The residue to notice first on this target is a histidine, set among loops that are rich in glycine. The protein is the fructose-type PTS IIA subunit from Bacillota, and subunits of this family pass phosphate along through a histidine. The binder is a nanobody, so its three CDR loops do the gripping. The binding effects below are plausible, but they and the structures behind them are computed, not measured.

Target sequence: MIGIILTGHAQFASGLTSSMHLLAGEVEQYAYVDFPAGMDQYDLLEKIKQAKEQLSDCKEWILLTDIVGGTPFKMSVLYSMQEEHVRVLTGTSLPLLLQMVLSRSTIKNTDELIQSSIKEAAGSMVEFHAKDYQ

Starting nanobody: QVQLQESGGGLVQPGGSLRLSCSASGSSISDYFLGWYRQALGKQRELVANILPDGNTSYIDSVKGRFTISRDNAKNMVYLQMNSLKPEDTAVYFCNAEYFDIKGGGRLYEYWGQGTQVTVSS

Computed backbone of the complex, before any changes:
Amino acid sequence: MIGIILTGHAQFASGLTSSMHLLAGEVEQYAYVDFPAGMDQYDLLEKIKQAKEQLSDCKEWILLTDIVGGTPFKMSVLYSMQEEHVRVLTGTSLPLLLQMVLSRSTIKNTDELIQSSIKEAAGSMVEFHAKDYQ
Amino acid sequence: QVQLQESGGGLVQPGGSLRLSCSASGSSISDYFLGWYRQALGKQRELVANILPDGNTSYIDSVKGRFTISRDNAKNMVYLQMNSLKPEDTAVYFCNAEYFDIKGGGRLYEYWGQGTQVTVSS
């Protein structure tokens, strides 16, 4: 199973995790790490390492991050350069997180899981147009 | 494509202060990962401080409480305020900028200034 670790500013990770649990139930090989105000960049990196180590039954991991300009993204990229089989995404939404946790039971190839999950999440970002129901 | 130019280095007595400036041109630095590195004679270049687009900063232990990194996006400037300077702070200081180009396929670009000498000597 591909491990999933979610990290982001403040309660981004814990908040999305609470929504994901409501919608998808309990999931295995999943962890989250919040980045609160005042936390040091390298303390966050250490927490990300610890989260990955807790997912010991995995051989590949995907780190989901909130925004590209953020410390969670930078630390995740740094970690992926130090560790094999660690992949990093940014711009995480609840649809992206849901797609990842629900599809990894059937999609075992990491590249395929990433590509399909990004496609599905991007497709969920639409504007409702009232005239479509006239 | 950003071009970086440092200034503000010089000779200062122990306990003194200097403010290094890095002028950026060619692009706005607002989305850049910015840092100051230093290289003492015979040593490897080391990160001193960085400041990320989200405002988060980090410092090496030997400069914590004495050095402050900051940015002014409107002026396209990065600063390093150096207080309580010690002889071991003597080095060439380099401005560094990293850019993650999402539109260009996720490439990471790195840019360096030419460096400015800081000498702390009595």
């Amino acid at each position: 199973m591909i491990g999933i670790i979610l990290t982001g500013h403040a309660q981004f990770a814990s908040g999305l995790t609470s929504s994901m649990h409501l919608l998808a139930g309990e999931v295995e090989q999943y962890a989250y790490v919040d980045f609160p105000a005042g936390m040091d960049q390298y303390d966050l990196l250490e927490k990300i390492k610890q989260a990955k180590e807790q997912l010991s039954d995995c051989k590949e991991w995907i780190l989901l991050t909130d925004i590209v300009g953020g410390t969670p993204f930078k630390m995740s990229v740094l970690y992926s350069m130090q560790e094999e089989h660690v992949r990093v995404l940014t711009g995480t939404s609840l649809p992206l997180l849901l797609q990842m946790v629900l599809s990894r039971s059937t999609i075992k190839n990491t590249d395929e899981l990433i590509q399909s999950s990004i496609k599905e999440a991007a497709g969920s970002m639409v504007e409702f147009h009232a005239k479509d129901y006239q | 494509q950003v071009q970086l130019q440092e200034s503000g280095g010089g000779l200062v007595q122990p306990g003194g202060s200097l403010r290094l400036s890095c002028s950026a041109s060619g692009s706005s630095i607002s989305d850049y990962f910015l840092g100051w590195y230093r290289q003492a004679l015979g040593k490897q270049r080391e990160l001193v401080a960085n400041i990320l687009p989200d405002g988060n900063t980090s410092y090496i232990d030997s400069v914590k409480g004495r050095f402050t990194i900051s940015r002014d996006n409107a002026k396209n400037m990065v600063y390093l305020q150096m207080n309580s300077l010690k002889p071991e702070d003597t080095a060439v200081y380099f401005c560094n900028a990293e850019y993650f180009d999402i539109k260009g396929g996720g490439r990471l670009y790195e840019y360096w200034g030419q460096g400015t000498q800081v000498t702390v000597s009595s």

Numbering simply runs along each chain as shown, not by an antibody scheme. The histidine is the target's His9. Around it lie target residues Gly69, Gly70 and Thr71, then a helix with Phe73 and Lys74, with Asp40, Gln41 and Tyr42 to one side. In the starting model, CDR2 covers the middle of this site, Phe33 of CDR1 helps, and CDR3 reaches Val68, Phe73 and Lys74.

## Round 1: Asp54Ser + Phe100Ile

Affinity of the binder for the target following Asp54Ser + Phe100Ile, with the starting design as the reference, is predicted to decrease sharply. The reference stays as it is. Asp54, in CDR2, hydrogen-bonds to the target's His9 and Thr71 and pairs backbone to backbone with Gly69. Phe100, in CDR3, rests against the target's Val68 and Phe73. With both changed, the model finds no binding pose it can trust, so there are no new contacts to compare. Serine gives up aspartate's charge and isoleucine gives up an aromatic ring; either loss could matter, and the pair doesn't say which does.

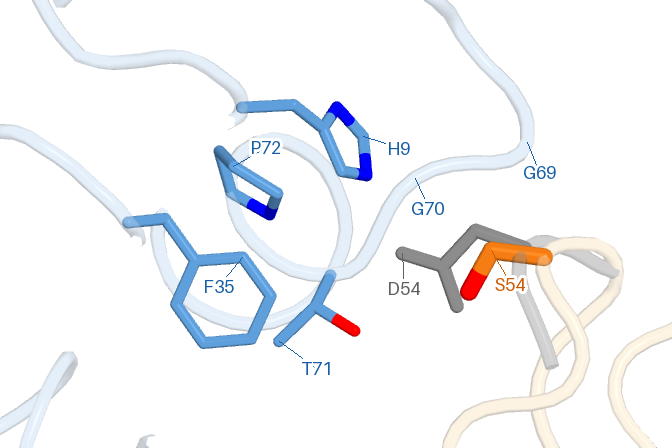
Close-up of Asp54Ser, old side chain gray, new one orange and target residues blue, laid onto the earlier design's pose near His9, Gly69 and Thr71. Each close-up shows one of several predicted models, with close polar atoms joined by dashes; the text follows the consensus of the predictions, so the two can differ.

## Round 2: Ser28Thr + Gly106Leu

Where Ser28Thr + Gly106Leu is made, this binder's predicted affinity climbs. Both edits carry forward into the reference. Residue 28, in CDR1, has no steady contact with the target before or after. Residue 106, in CDR3, goes from touching nothing as glycine to resting against the target's Phe73 as leucine, while the binder's Phe33 lets go of that same phenylalanine. The new greasy contact probably helps, though the edits aren't tested apart.

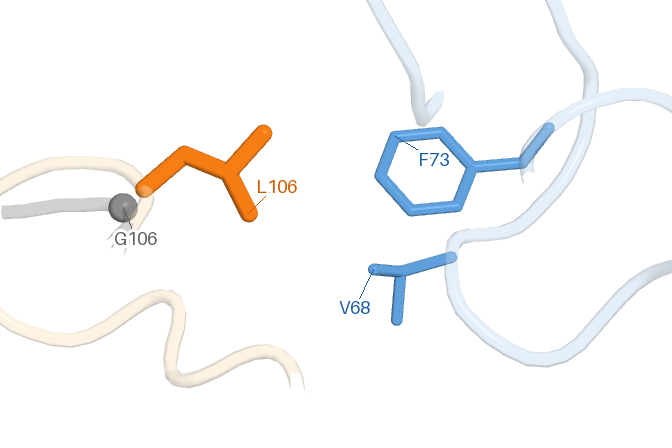
Close-up of Gly106Leu, with the target's Val68 and Phe73.

## Round 3: Leu52Phe

Leu52Phe, when placed in the reference, favorably shifts predicted binding to the target, and by a large step. It carries forward. Residue 52 sits in CDR2 against the target's Gln41, Thr71 and Lys74, and phenylalanine touches the same three residues that leucine did. The contact list alone therefore doesn't explain the gain. A reasonable inference is that the larger aromatic ring covers that patch more fully.

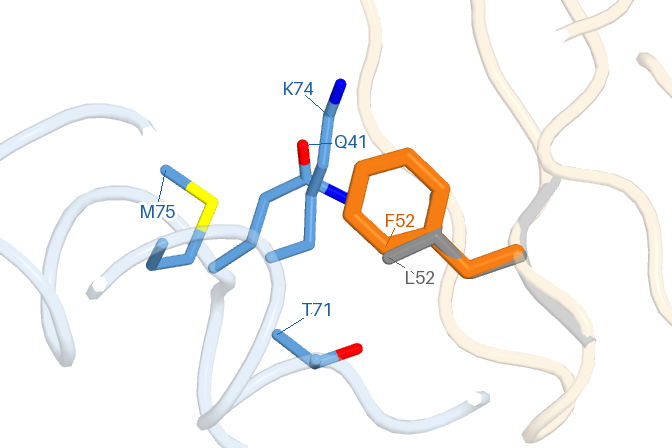
Close-up of Leu52Phe, with the target's Gln41, Thr71, Lys74 and Met75.

## Round 4: Glu98Tyr + Leu106Phe

Computationally, the binder carrying Glu98Tyr + Leu106Phe binds far less favorably than the reference, which stays put. Both positions are in CDR3. In the reference, Glu98 forms a salt bridge with the target's Lys74, and Leu106 leans on the target's Phe73. The variant yields no pose worth trusting, so its own contacts can't be read. Tyrosine has no negative charge to offer the lysine, which is a likely part of the problem, but the share due to Phe106 remains unknown.

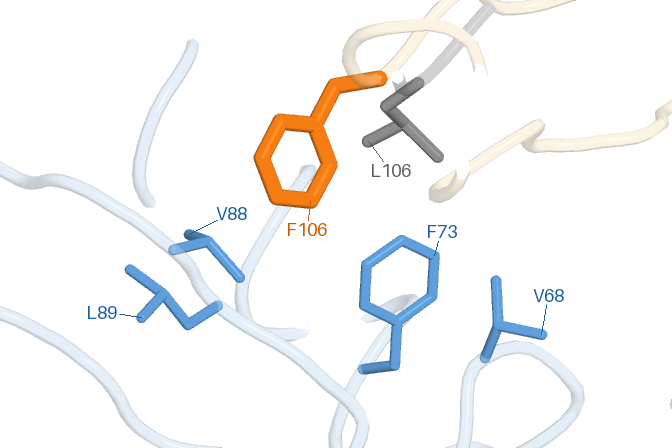
Close-up of Leu106Phe, laid onto the earlier design's pose, with the target's Val68, Phe73, Val88 and Leu89.

## Round 5: Phe33Tyr + Asn56Phe

Predicted affinity for the Phe33Tyr + Asn56Phe variant goes down, again by a lot, and neither edit is kept. Phe33, in CDR1, sits against the target's Gly69 and Lys74. Asn56, in CDR2, hydrogen-bonds to the target's Gln41 and to the backbone of Met39, and also touches Thr71. Once more the model settles on no reliable pose. Phenylalanine can't replace asparagine's side-chain hydrogen bonds, which may be the main cost, but the two edits aren't separated.

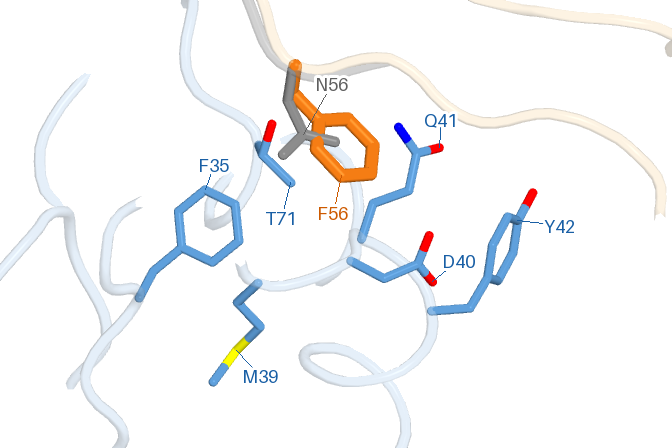
Close-up of Asn56Phe, laid onto the earlier design's pose, with the target's Phe35, Met39, Gln41 and Thr71.

## Round 6: Ile102Val

In the Ile102Val variant, the bond with the target is predicted to be about as strong as in the reference. The reference keeps its isoleucine. Residue 102, in CDR3, touches the target's Val68, and valine holds that same contact. The two side chains are both greasy and differ little in size, so a near tie makes sense.

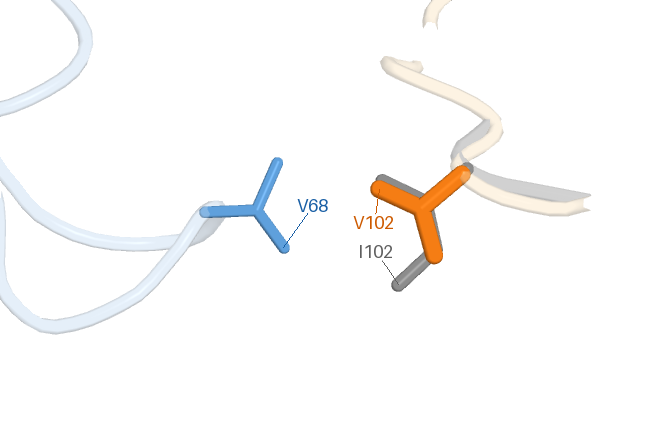
Close-up of Ile102Val, with the target's Val68.

## Round 7: Ile102Val + Arg107Glu + Leu108Phe

Affinity of the binder for the target following Ile102Val + Arg107Glu + Leu108Phe, with the same reference, is predicted to be roughly maintained. None of the three is carried forward. Val102 again keeps its contact with the target's Val68. Residues 107 and 108, further along CDR3, have no steady target contact before or after, even though one edit reverses a charge and the other adds a ring. That fits the small effect.

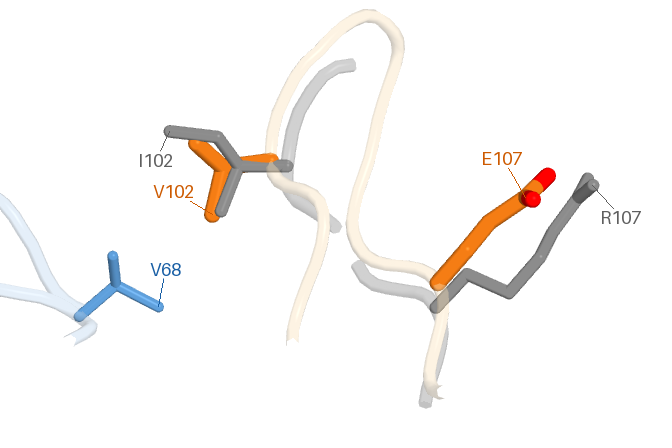
Close-up of Ile102Val and Arg107Glu, with the target's Val68.

## Round 8: Asn50Asp + Phe52Pro + Pro53Phe

Where Asn50Asp + Phe52Pro + Pro53Phe is made, this binder's predicted affinity slips a long way, and the reference is unchanged. All three sit in CDR2. Asp50 keeps the hydrogen bond to the target's Gln41 and adds one to Tyr42. Phe53 still covers Gly69 and reaches Gly70. Pro52, though, only grazes Gln41 and Thr71 and loses Lys74. Nearby, Asp54 drops its backbone pairing with Gly69, and Asn56 loses its hydrogen bonds. The missing ring at 52 is a plausible cause, but three edits at once can't prove it.

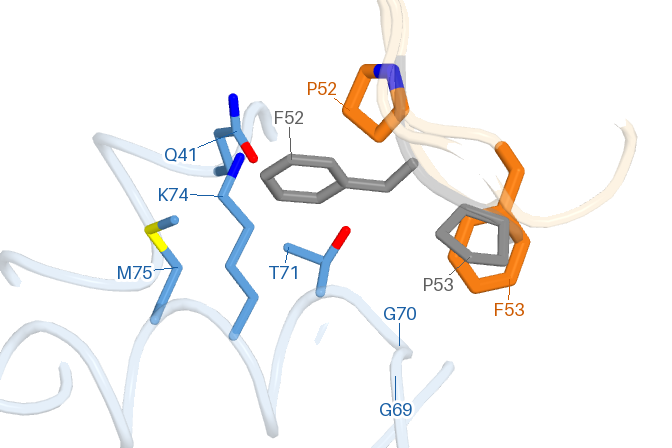
Close-up of Phe52Pro and Pro53Phe, with the target's Gln41, Gly69, Thr71 and Lys74.

## Round 9: Ile102Val + Gly104Arg + Arg107Glu

Ile102Val + Gly104Arg + Arg107Glu, when placed in the reference, favorably shifts predicted binding to the target. All three edits carry forward. Val102 still touches the target's Val68, while Arg104 and Glu107 make no steady contact of their own. Elsewhere, the binder's Leu106 gains the target's Thr90, and Asn56 gives up Met39's backbone and Thr71. These contacts don't clearly explain the gain. Arg104 is the only edit here not seen in an earlier round, but it is never tried alone.

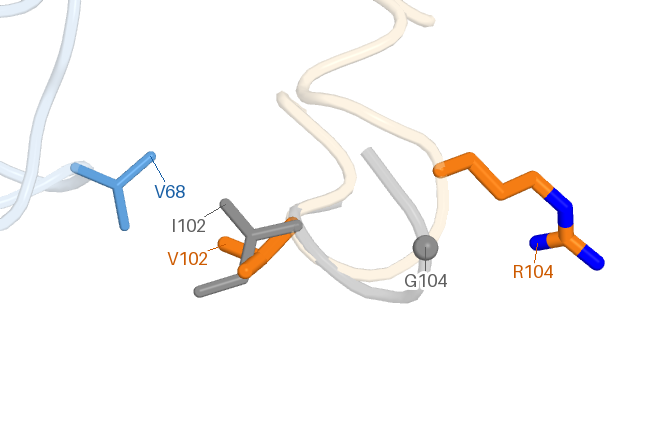
Close-up of Ile102Val and Gly104Arg, with the target's Val68.

## Round 10: Pro53Met

Computationally, the binder carrying Pro53Met binds less favorably than the reference, so proline stays. Residue 53, in CDR2, sits on the target's Gly69. Methionine keeps that contact and even adds a backbone-to-backbone hydrogen bond with the same glycine, so the contacts don't account for the loss. One possibility is that methionine, being more flexible than proline, pays more to be held in place.

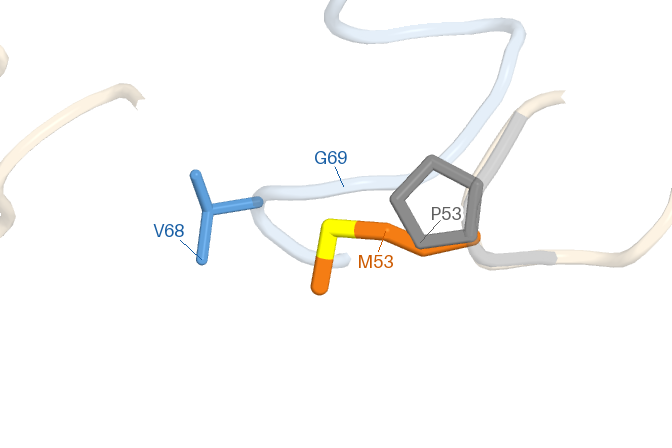
Close-up of Pro53Met, with the target's Val68 and Gly69.

## Round 11: Ser58Trp

Predicted affinity for the Ser58Trp variant goes up, and the edit carries forward. Residue 58 is at the far end of CDR2. Serine touches only the target's Gln41. Tryptophan covers Gln41 and Tyr42 and hydrogen-bonds to Asp40. Phe52 also picks up the target's Met75, and Asn56 hydrogen-bonds to Thr71. A large aromatic side chain that can also hydrogen-bond seems to suit this mixed patch.

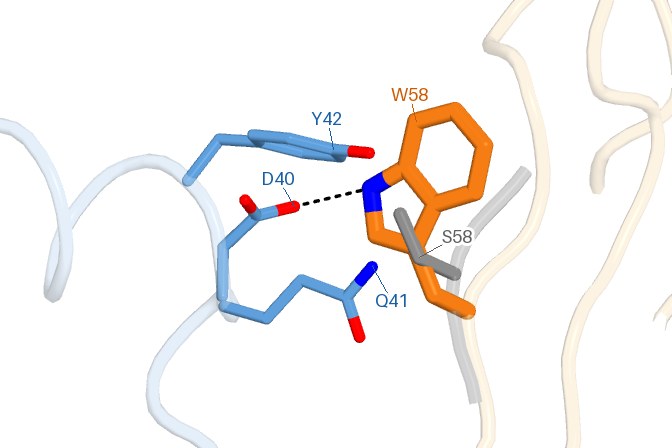
Close-up of Ser58Trp, with the target's Asp40, Gln41 and Tyr42.

## Round 12: Trp58Gln

In the Trp58Gln variant, the bond with the target is predicted to be weaker than in the reference, which keeps its tryptophan. Glutamine still hydrogen-bonds to the target's Asp40, still touches Gln41 and Tyr42, and adds a hydrogen bond to Gln41's backbone. Asn56, however, loses its hydrogen bond to Thr71. Since polar contacts at 58 aren't lacking, the likelier shortfall is tryptophan's broad aromatic surface.

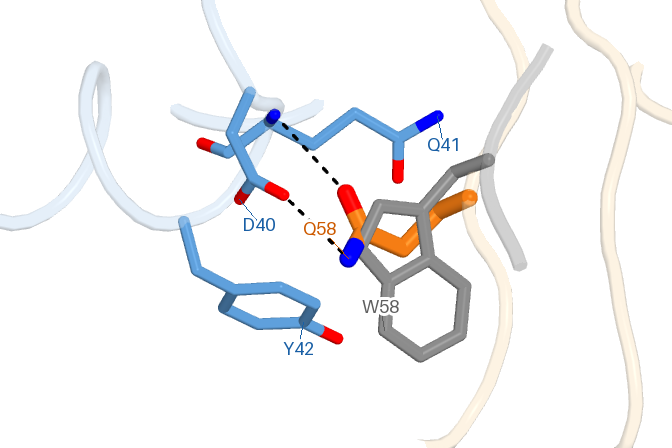
Close-up of Trp58Gln, with the target's Asp40, Gln41 and Tyr42.

## Round 13: Pro53Gly

Affinity of the binder for the target following Pro53Gly, with the reference for comparison, is predicted to decrease greatly. Proline stays. Glycine pairs backbone to backbone with the target's Gly69 but has no side chain to cover it. The neighbors suffer too: Phe52 loses Met75, Asp54 loses its backbone pairing with Gly69, and Asn56 loses its hydrogen bond to Thr71. Glycine is the most flexible residue, so a looser CDR2 is a fair inference.

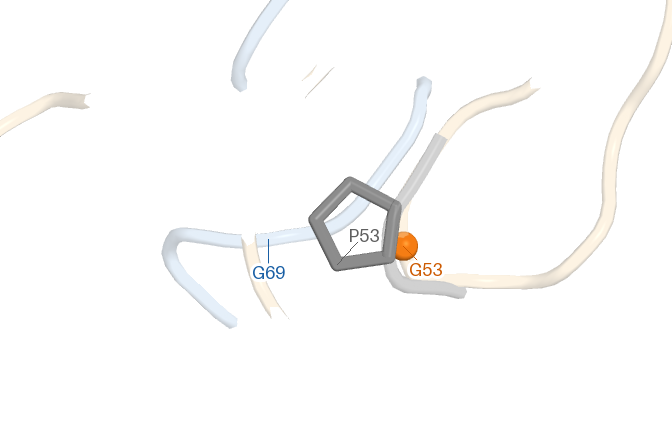
Close-up of Pro53Gly, with the target's Gly69.

## Round 14: Asp54Tyr

Where Asp54Tyr is made, this binder's predicted affinity slips, and aspartate is retained. Asp54 hydrogen-bonds to the target's His9 and Thr71, including Thr71's backbone, and pairs with Gly69 through its own backbone. Tyrosine gives all of that up and rests against Ile67 and Gly69 instead. The extra ring apparently doesn't repay the loss of a small, charged side chain.

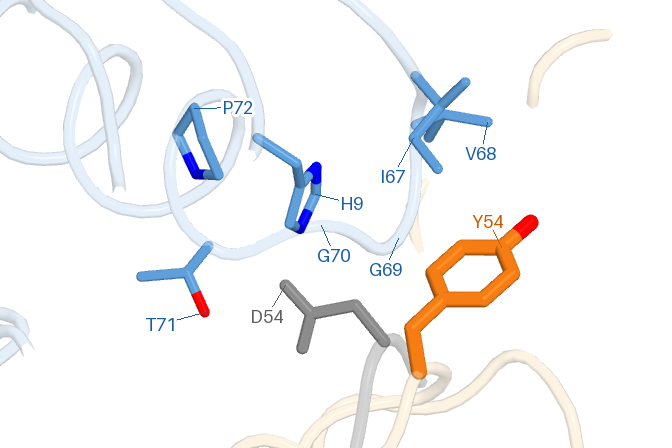
Close-up of Asp54Tyr, with the target's His9, Ile67, Gly69 and Thr71.

## Round 15: Phe52Gln + Glu98Asp + Leu108Ile

Phe52Gln + Glu98Asp + Leu108Ile, when placed in the reference, unfavorably shifts predicted binding to the target, and by a wide margin. Nothing is kept. The whole pose moves. Gln52 holds nothing steadily, where Phe52 covers the target's Gln41, Thr71, Lys74 and Met75. Asp98 keeps the salt bridge with Lys74, and Ile108 gains contacts with Tyr42, Lys74 and Met75. Meanwhile Phe33 and Pro53 come off Gly69, and Asp54 loses His9. Swapping an aromatic ring for a polar chain at 52 is a likely cause, though not an isolated one.

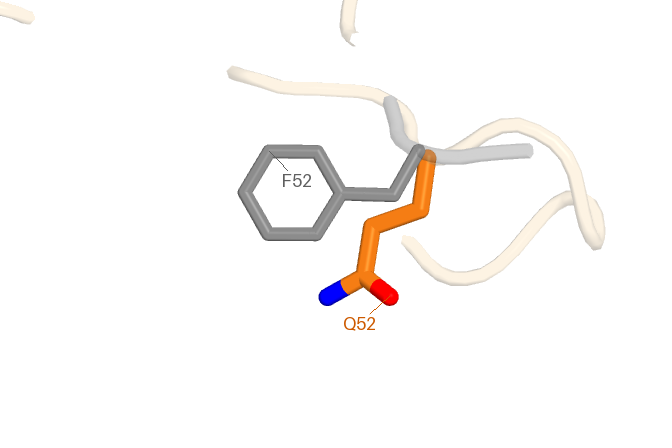
Close-up of Phe52Gln, with the old binder laid onto the new pose and no target residue close enough to be drawn.

## Round 16: Glu98Asp

Computationally, the binder carrying Glu98Asp binds comparably to the reference, which keeps glutamate. The shorter acid still forms the salt bridge with the target's Lys74, so the negative charge seems to matter more than the length of the chain. It also suggests that this edit alone doesn't account for the drop in the previous round.

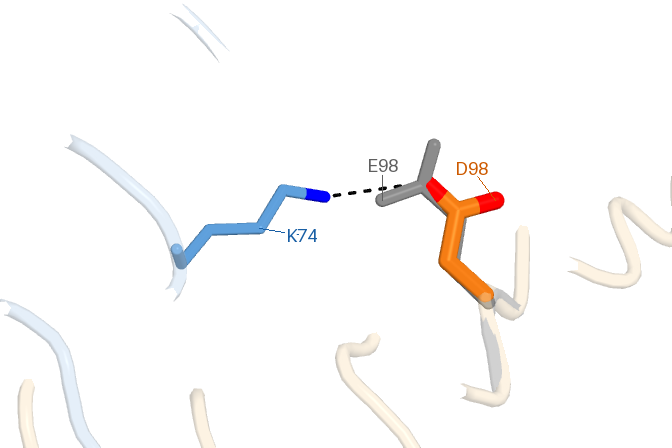
Close-up of Glu98Asp, with the target's Lys74.

## The design that comes out ahead

The best design is the reference left standing after Ser58Trp. It differs from the start by Ser28Thr, Leu52Phe, Ser58Trp, Ile102Val, Gly104Arg, Gly106Leu and Arg107Glu, and it is predicted to bind far better than the starting nanobody.

Final sequence: QVQLQESGGGLVQPGGSLRLSCSASGSTISDYFLGWYRQALGKQRELVANIFPDGNTWYIDSVKGRFTISRDNAKNMVYLQMNSLKPEDTAVYFCNAEYFDVKRGLELYEYWGQGTQVTVSS

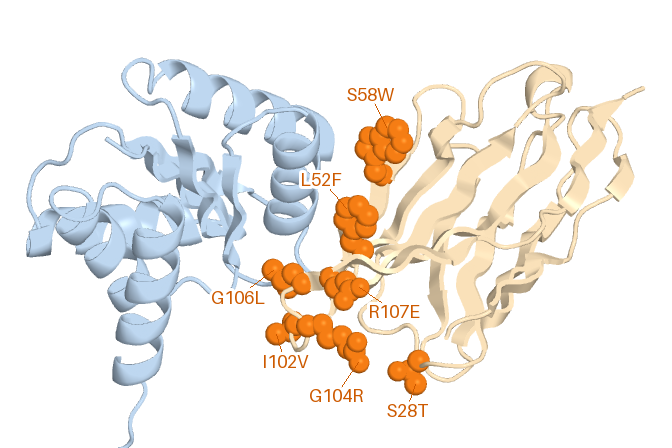
The whole final complex, target pale blue and binder pale orange, with the side chains that differ from the start shown as orange spheres.

## What this target wants from a binder

The predictions favor a CDR2 that does most of the work. At 52 they favor phenylalanine over leucine; proline and glutamine both appear in variants that fall far behind, though always with other edits. At 58 they favor tryptophan over serine or glutamine. At 54, keep the aspartate facing His9 and Thr71: tyrosine alone costs affinity, and serine fails in a pair. At 53, keep proline over Gly69, since methionine is worse and glycine much worse.

In CDR3, position 98 needs an acid for Lys74, and glutamate and aspartate do equally well. Position 102 accepts isoleucine or valine against Val68. Leucine at 106 looks useful beside Phe73, but it arrives with a second edit.

Some questions stay open. Phe33, Asn56 and Phe100 make good contacts and fare badly when changed, but only ever in pairs. Arg104 and Glu107 come with a gain that their contacts don't explain. What to avoid is clearer: a flexible residue at 53, the loss of the acid at 54, and the trading of broad aromatic surface at 58 for polar reach.